# Designing a minibinder against the phosphatase NudJ

Target, NudJ from Gammaproteobacteria (possibly one domain of the protein): MSYRSGQFWQPDVTVATVVERDGLLLMVEERVAGNAVFNQPAGHLEPDESIVQAAIRETLEETGWQVEPQAFIGAYQWAAPESGRHYLRMAFAAAPVAHVPERGLDEGIIAAHWLSPDAIQALSERHRSPLVWRTVRDYLDGRRHPLSILQSL

Starting design, a 93-residue minibinder: GPPPEVVEALREMAEELREEATPQELALLQVAFQRDGLPPRAMPREIAIRQLLKIAAHPDKYAGAAYDNHEAAEEIRARRRERDRDRDRDRDR

The two are predicted to dock like this:
Amino acid sequence: MSYRSGQFWQPDVTVATVVERDGLLLMVEERVAGNAVFNQPAGHLEPDESIVQAAIRETLEETGWQVEPQAFIGAYQWAAPESGRHYLRMAFAAAPVAHVPERGLDEGIIAAHWLSPDAIQALSERHRSPLVWRTVRDYLDGRRHPLSILQSL
Amino acid sequence: GPPPEVVEALREMAEELREEATPQELALLQVAFQRDGLPPRAMPREIAIRQLLKIAAHPDKYAGAAYDNHEAAEEIRARRRERDRDRDRDRDR
């Protein structure tokens, strides 16, 4: 097979944060194809930023929370059956620093919520993808890697 | 302000929760409470009941929460009807 400029297959590279406060996790309720679904604060890596910077930016944009990433939870690959899109999710544990509610939320975001793990699990039929619960479970199991595993040169 | 039937539905849901509350039902209420700026908190049955009654007692003050929790109550009732149909089928086998 030969390659052409801009024709290499590329996954959807995304970031996500698990932000905990008082035993509750920060979650985003969004409308996707008419359905209200739940996810961690998450979104695509953009040009000219590091993966860690993207995690901070997406959390602020989707929830109004400034956060400090503390650890890398893991990288998750998932091929969505309906769309055929292949996601590469980079998930972080992050601490809440400040809330800036006056920003307004991104289009399609219904609300940000602080939910217990039990409530998140009970809403499993409304999870955006299988990545939602897998990310929560791995976080609760203590999966943590130093941020230095990720390098932006 | 919210109409009396919305307010009464909140009181009725609070009373129903005294008898039964599933984790899914409590999660739906937790989501509804937070959409309207009520403080985030764990949502045991006793807290959900207290908050529904608070909204119902002051519907003009909590108008958005009254409508959102009415919607959540309707979803809870729809899920209960589906569950009850399944139980009726099992009993009739």

The site on the target combines a helix (A119, A122, L123), strand residues (R21, L24, E29, F38, H113, W114, L115) and loop residues (S116, E125, R126). The binder meets it with its second helix, the loop that follows, and part of its fourth helix.

All structures and binding effects described here come from computer modelling, and none has been measured. Each mutant is made from, and compared with, the current lead, which at first is the starting design.

## 1. R79->E

Binder R79, in the fourth helix, forms a salt bridge with target E125, and this change reverses its charge. The mutant is expected to hurt binding and is not kept.

The model cannot place it reliably on the target, so there are no new contacts to describe. A likely explanation is that glutamate gives up the attraction to E125 and puts a negative charge beside it.

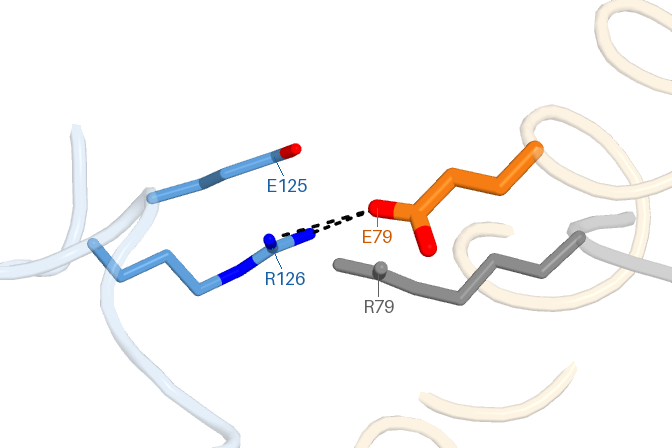
R79->E near target E125 and R126, with the old side chain in gray, the new one in orange and target residues in blue. In every panel, a dashed line is a polar contact in that particular model; the text counts only contacts that most of the models share.

## 2. A27->W

In the binder's second helix, A27 rests against target A119 and L123. With tryptophan here, the modelled interface deteriorates sharply, and the starting design remains the current lead.

No dependable bound structure emerges. Alanine's methyl group lets two helices approach closely, and a bulky indole ring probably cannot fit between them.

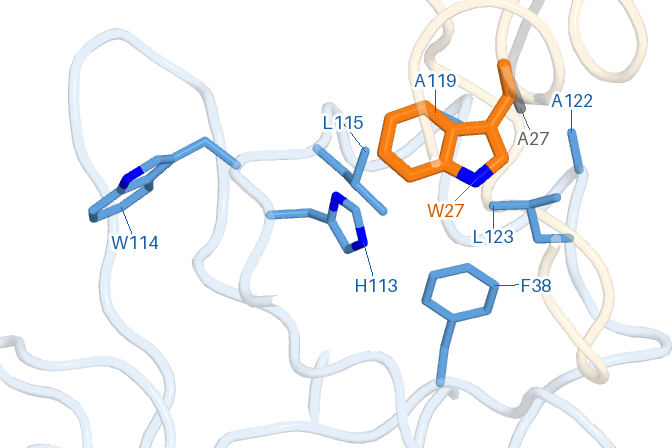
A27->W laid onto the earlier design's pose, with target residues including L115, A119, A122 and L123.

## 3. I47->K

Binder I47 lies in the third helix and makes no persistent contact with the target. Replacing it with lysine is expected to hurt a great deal, so the change is dropped.

The mutant's position on the target is uncertain, and interface contacts do not explain the loss. One possibility is that isoleucine supports the binder's own fold in a way a charged side chain cannot.

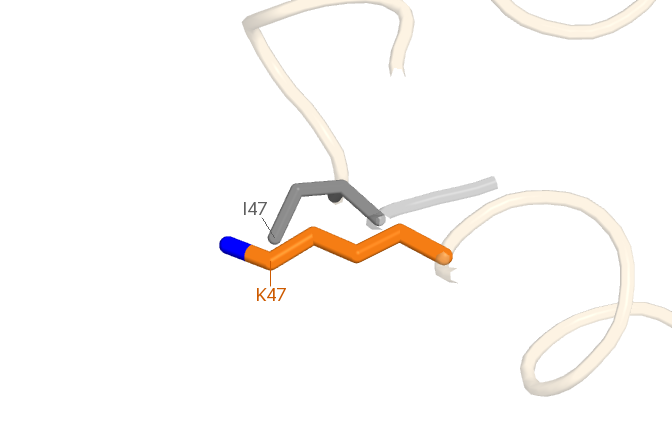
I47->K, with no target residue close enough to be drawn.

## 4. A42->N

A42, in a binder loop, only grazes target L24. Asparagine leaves the modelled interface essentially unchanged, and the current lead keeps its alanine.

The new side chain brushes target L24 and S116 without engaging either. This position seems peripheral enough to accept a somewhat larger, polar residue at little cost or benefit.

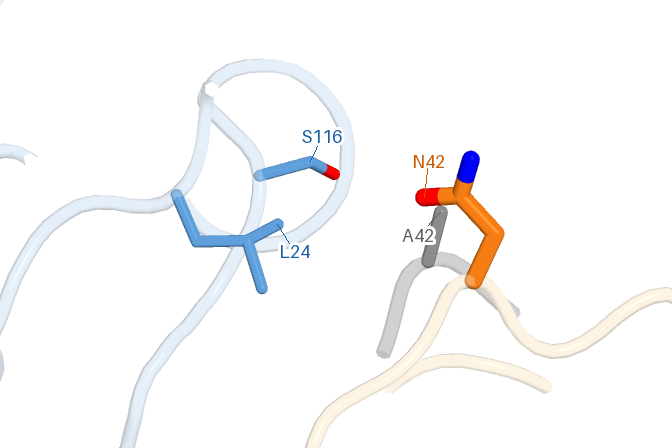
A42->N beside target L24 and S116.

## 5. R79->F

Here the binder arginine that pairs with target E125 becomes an uncharged aromatic residue. The modelled interface deteriorates, and R79 stays.

Phenylalanine makes only glancing contact with E125 and cannot form a salt bridge. Since both a neutral and an acidic replacement do worse, the positive charge itself probably matters.

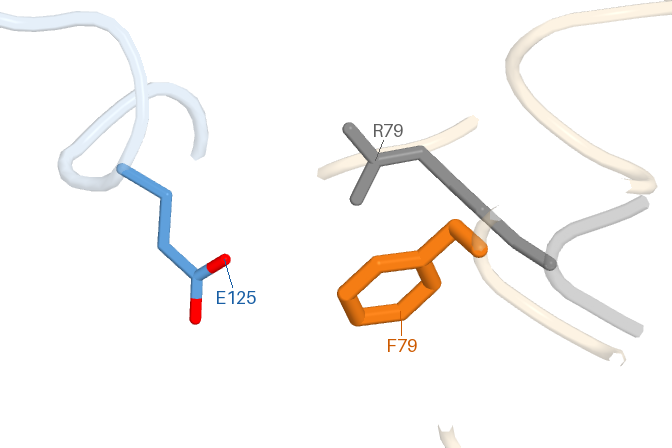
R79->F beside target E125.

## 6. A27->V

Valine adds two methyl groups to binder A27, which sits against target A119 and L123. This is expected to hurt binding badly, and the mutant is set aside.

As with tryptophan, the model finds no convincing way to dock it. Even a modest, hydrophobic addition appears to be too much for the space, and valine's branching near the backbone also suits a helix less well.

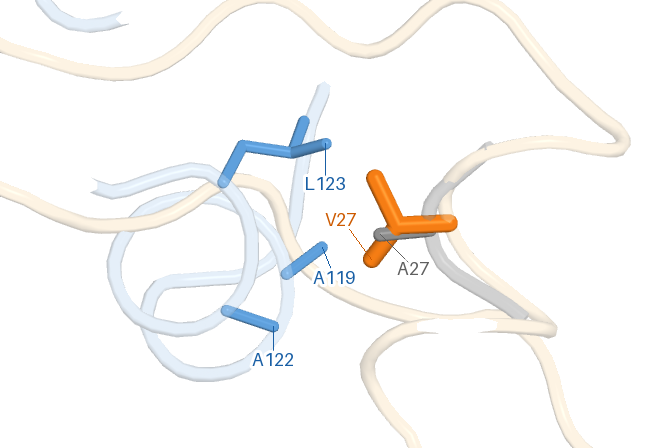
A27->V laid onto the earlier design's pose, with target A119, A122 and L123.

## 7. L28->R

The neighbouring binder residue, L28, makes a hydrophobic contact with target L123. When it becomes arginine, the modelled interface deteriorates severely, so leucine is retained.

The bound arrangement is too uncertain to read contacts from. Arginine presumably makes a poor partner for a leucine side chain, and its charge may also be repelled by the nearby target R126.

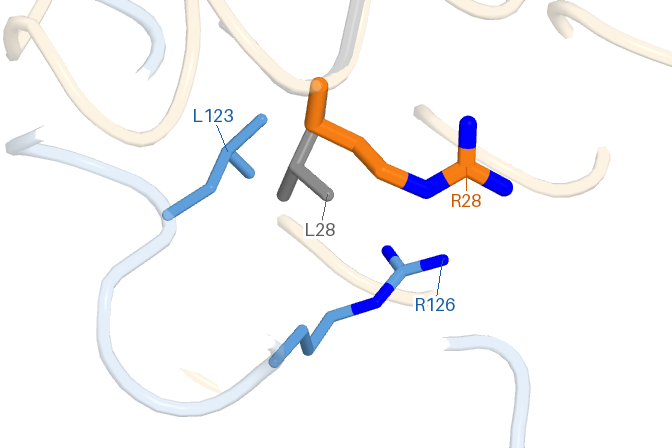
L28->R laid onto the earlier design's pose, with target L123 and R126.

## 8. Q30->E

Binder Q30, in the second helix, lies against target L115. Glutamate has nearly the same shape but carries a negative charge. The change is expected to help greatly, and this mutant becomes the current lead.

E30 keeps the L115 contact and adds hydrogen bonds to both the backbone and the side chain of target S116, just ahead of the target helix. A carboxylate is a strong acceptor, well suited to a backbone NH and a serine hydroxyl, which probably explains the gain. It comes despite binder L28 losing its contact with target L123, and binder V31 its contact with target H113.

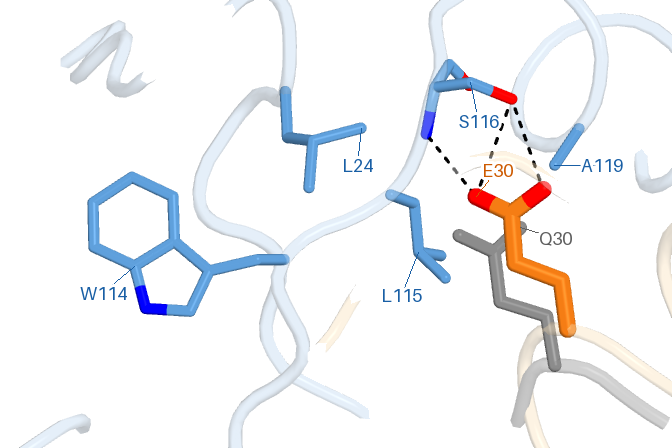
Q30->E among target L24, W114, L115, S116 and A119.

## 9. A27->K

This mutant puts a long, flexible, charged side chain where binder A27 meets target A119 and L123. A large deterioration in the modelled interface follows, and the current lead is unchanged.

The model does not settle on a trustworthy complex. Aromatic, branched and charged replacements have all fared very poorly, which points to size as the shared problem. Lysine may carry the added cost of burying a charge.

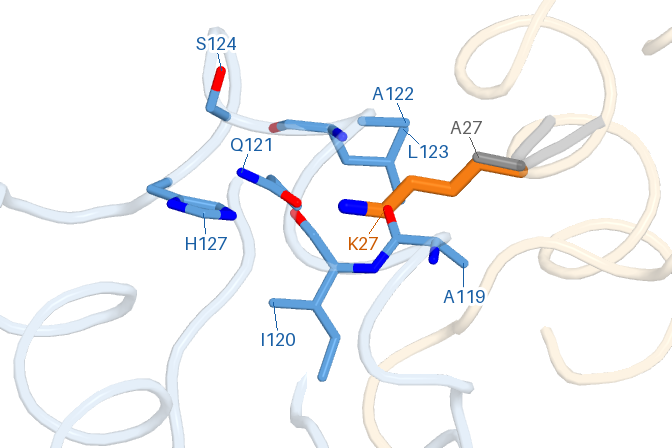
A27->K laid onto the earlier design's pose, with target residues including A119, A122 and L123.

## 10. P44->T

P44 is a binder loop residue with no lasting target contact. With threonine in its place the modelled interface improves, and the mutant, carrying both E30 and T44, takes over as the current lead.

T44 makes no lasting contact either. Elsewhere, binder L28 regains target L123 and binder V31 regains target H113, while the salt bridge between binder R35 and target E29 disappears. The effect is presumably indirect: removing proline's backbone constraint may let the second helix seat more snugly.

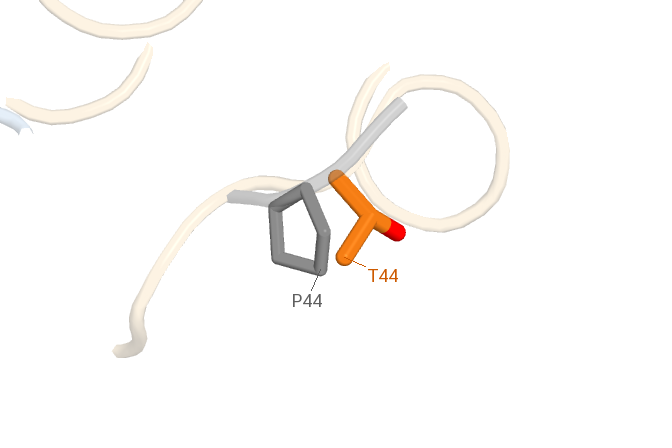
P44->T, with no target residue near enough to show.

## 11. R41->E

Binder R41, also in a loop, has only marginal contact with target L24. Reversing its charge is expected to hurt, and the change is not carried forward.

Glutamate touches L24 just as lightly, and the bridge from binder R35 to target E29 returns. These contacts do not account for the decline.

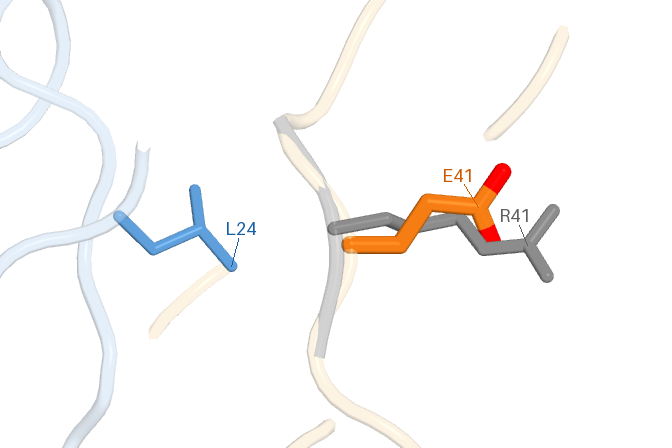
R41->E near target L24.

## 12. E30->S

In the current lead, binder E30 lies against target L115 and A119 and hydrogen-bonds to S116. Shortening it to serine makes the modelled interface deteriorate, so glutamate stays.

S30 hardly reaches L115 and loses both the A119 contact and the bonds to S116, although the bridge from binder R35 to target E29 reappears. Serine can form hydrogen bonds, but it is probably too short to make these ones.

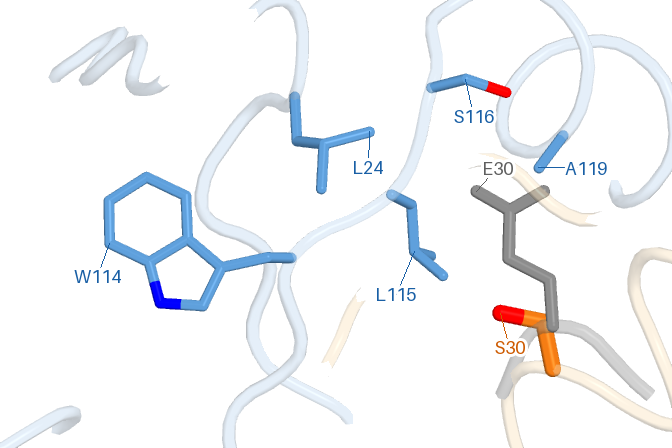
E30->S with target L24, W114, L115, S116 and A119.

## 13. E30->Q

This change restores the original glutamine, with T44 now present, at the binder position that contacts target L115, S116 and A119. It is expected to hurt considerably and is discarded.

Q30 keeps only the L115 contact, and the return of the bridge from binder R35 to target E29 does not compensate. Glutamine has the same reach as glutamate, so length alone is evidently not enough, and the carboxylate appears to be what engages S116. The contacts do not show why glutamine costs more than serine.

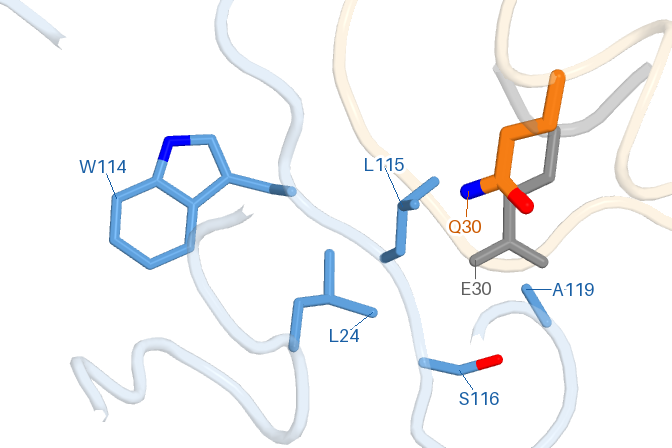
E30->Q with target L24, W114, L115, S116 and A119.

## 14. R41->Y

Tyrosine replaces the binder arginine that skims target L24. The modelled interface deteriorates markedly, and the current lead keeps R41.

The ring gains no real purchase on L24. Binder P40 now rests on that residue and binder R35 pairs with target E29, but binder E30 loses target A119. These small shifts do not readily explain so large a drop. As glutamate also does worse, arginine may contribute through its charge or by shaping the loop.

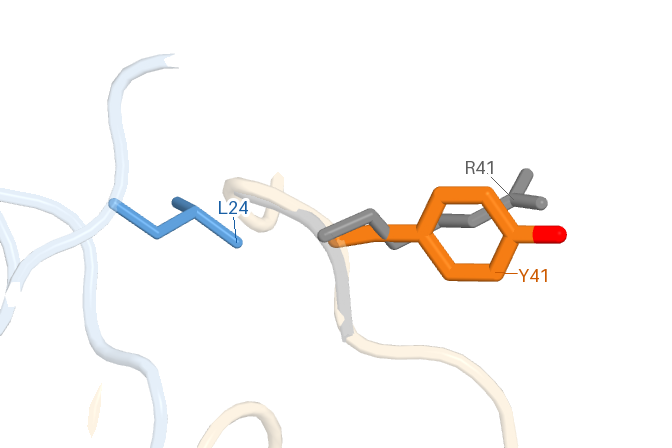
R41->Y near target L24.

## 15. Q34->L

Binder Q34, just after the second helix, lies against target H113 and hydrogen-bonds to the backbone of target W114. Leucine here is expected to hurt substantially, and it is not adopted.

L34 keeps the H113 contact, but its nonpolar side chain cannot make the hydrogen bond. Binder E30 also loses its bonds to target S116 and its contact with A119, while binder R35 picks up target E29 and I110. Q34 may therefore hold the binder in the position that E30 needs.

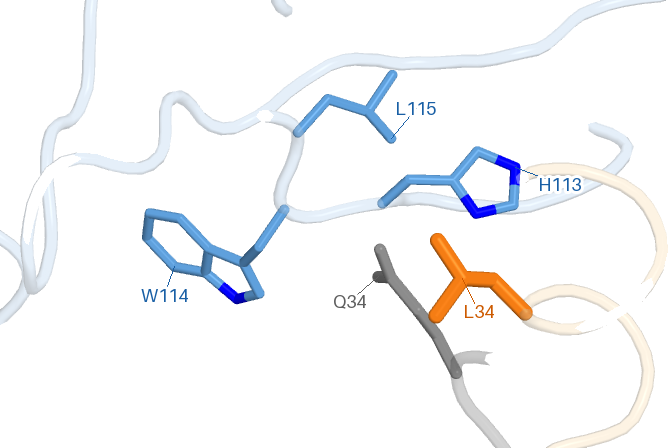
Q34->L beside target H113, W114 and L115.

## The final design

The best design overall carries Q30->E and P44->T: GPPPEVVEALREMAEELREEATPQELALLEVAFQRDGLPPRAMTREIAIRQLLKIAAHPDKYAGAAYDNHEAAEEIRARRRERDRDRDRDRDR

Its modelled interface is greatly improved over the start, and the bound structure is predicted with confidence.

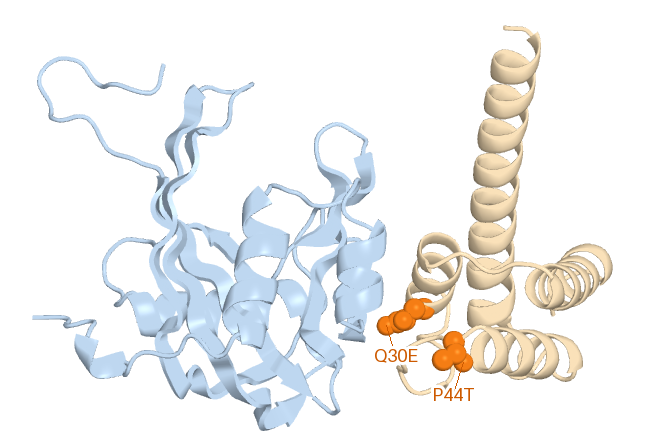
The whole final complex, with the target in pale blue, the binder in pale orange and the side chains that differ from the start as orange spheres.

## What this target wants from a binder

The predictions favor a helix lying close against the target, with alanine at binder position 27 facing target A119 and L123, and a hydrophobic residue such as leucine at 28 against L123. Binder Q24 (on target A122), V31 (on F38, H113 and L115) and P40 (on W114) complete the packing, though none was varied.

They also favor specific polar partners: glutamate at binder position 30 for target S116, glutamine at 34 for the backbone of target W114, and arginine at 79 for target E125. Binder E75 pairs with target R126 in the final model, but is untested. In the binder loop, threonine is preferred to proline at 44, and arginine to glutamate or tyrosine at 41.

The changes to avoid, on these predictions, are added bulk at binder position 27, positive charge at 28 or 47, and loss of the polar groups at 30, 34 and 79. The bridge from binder R35 to target E29 seems a poor thing to optimize for, since it is present in several lower-ranked mutants and absent from the best design.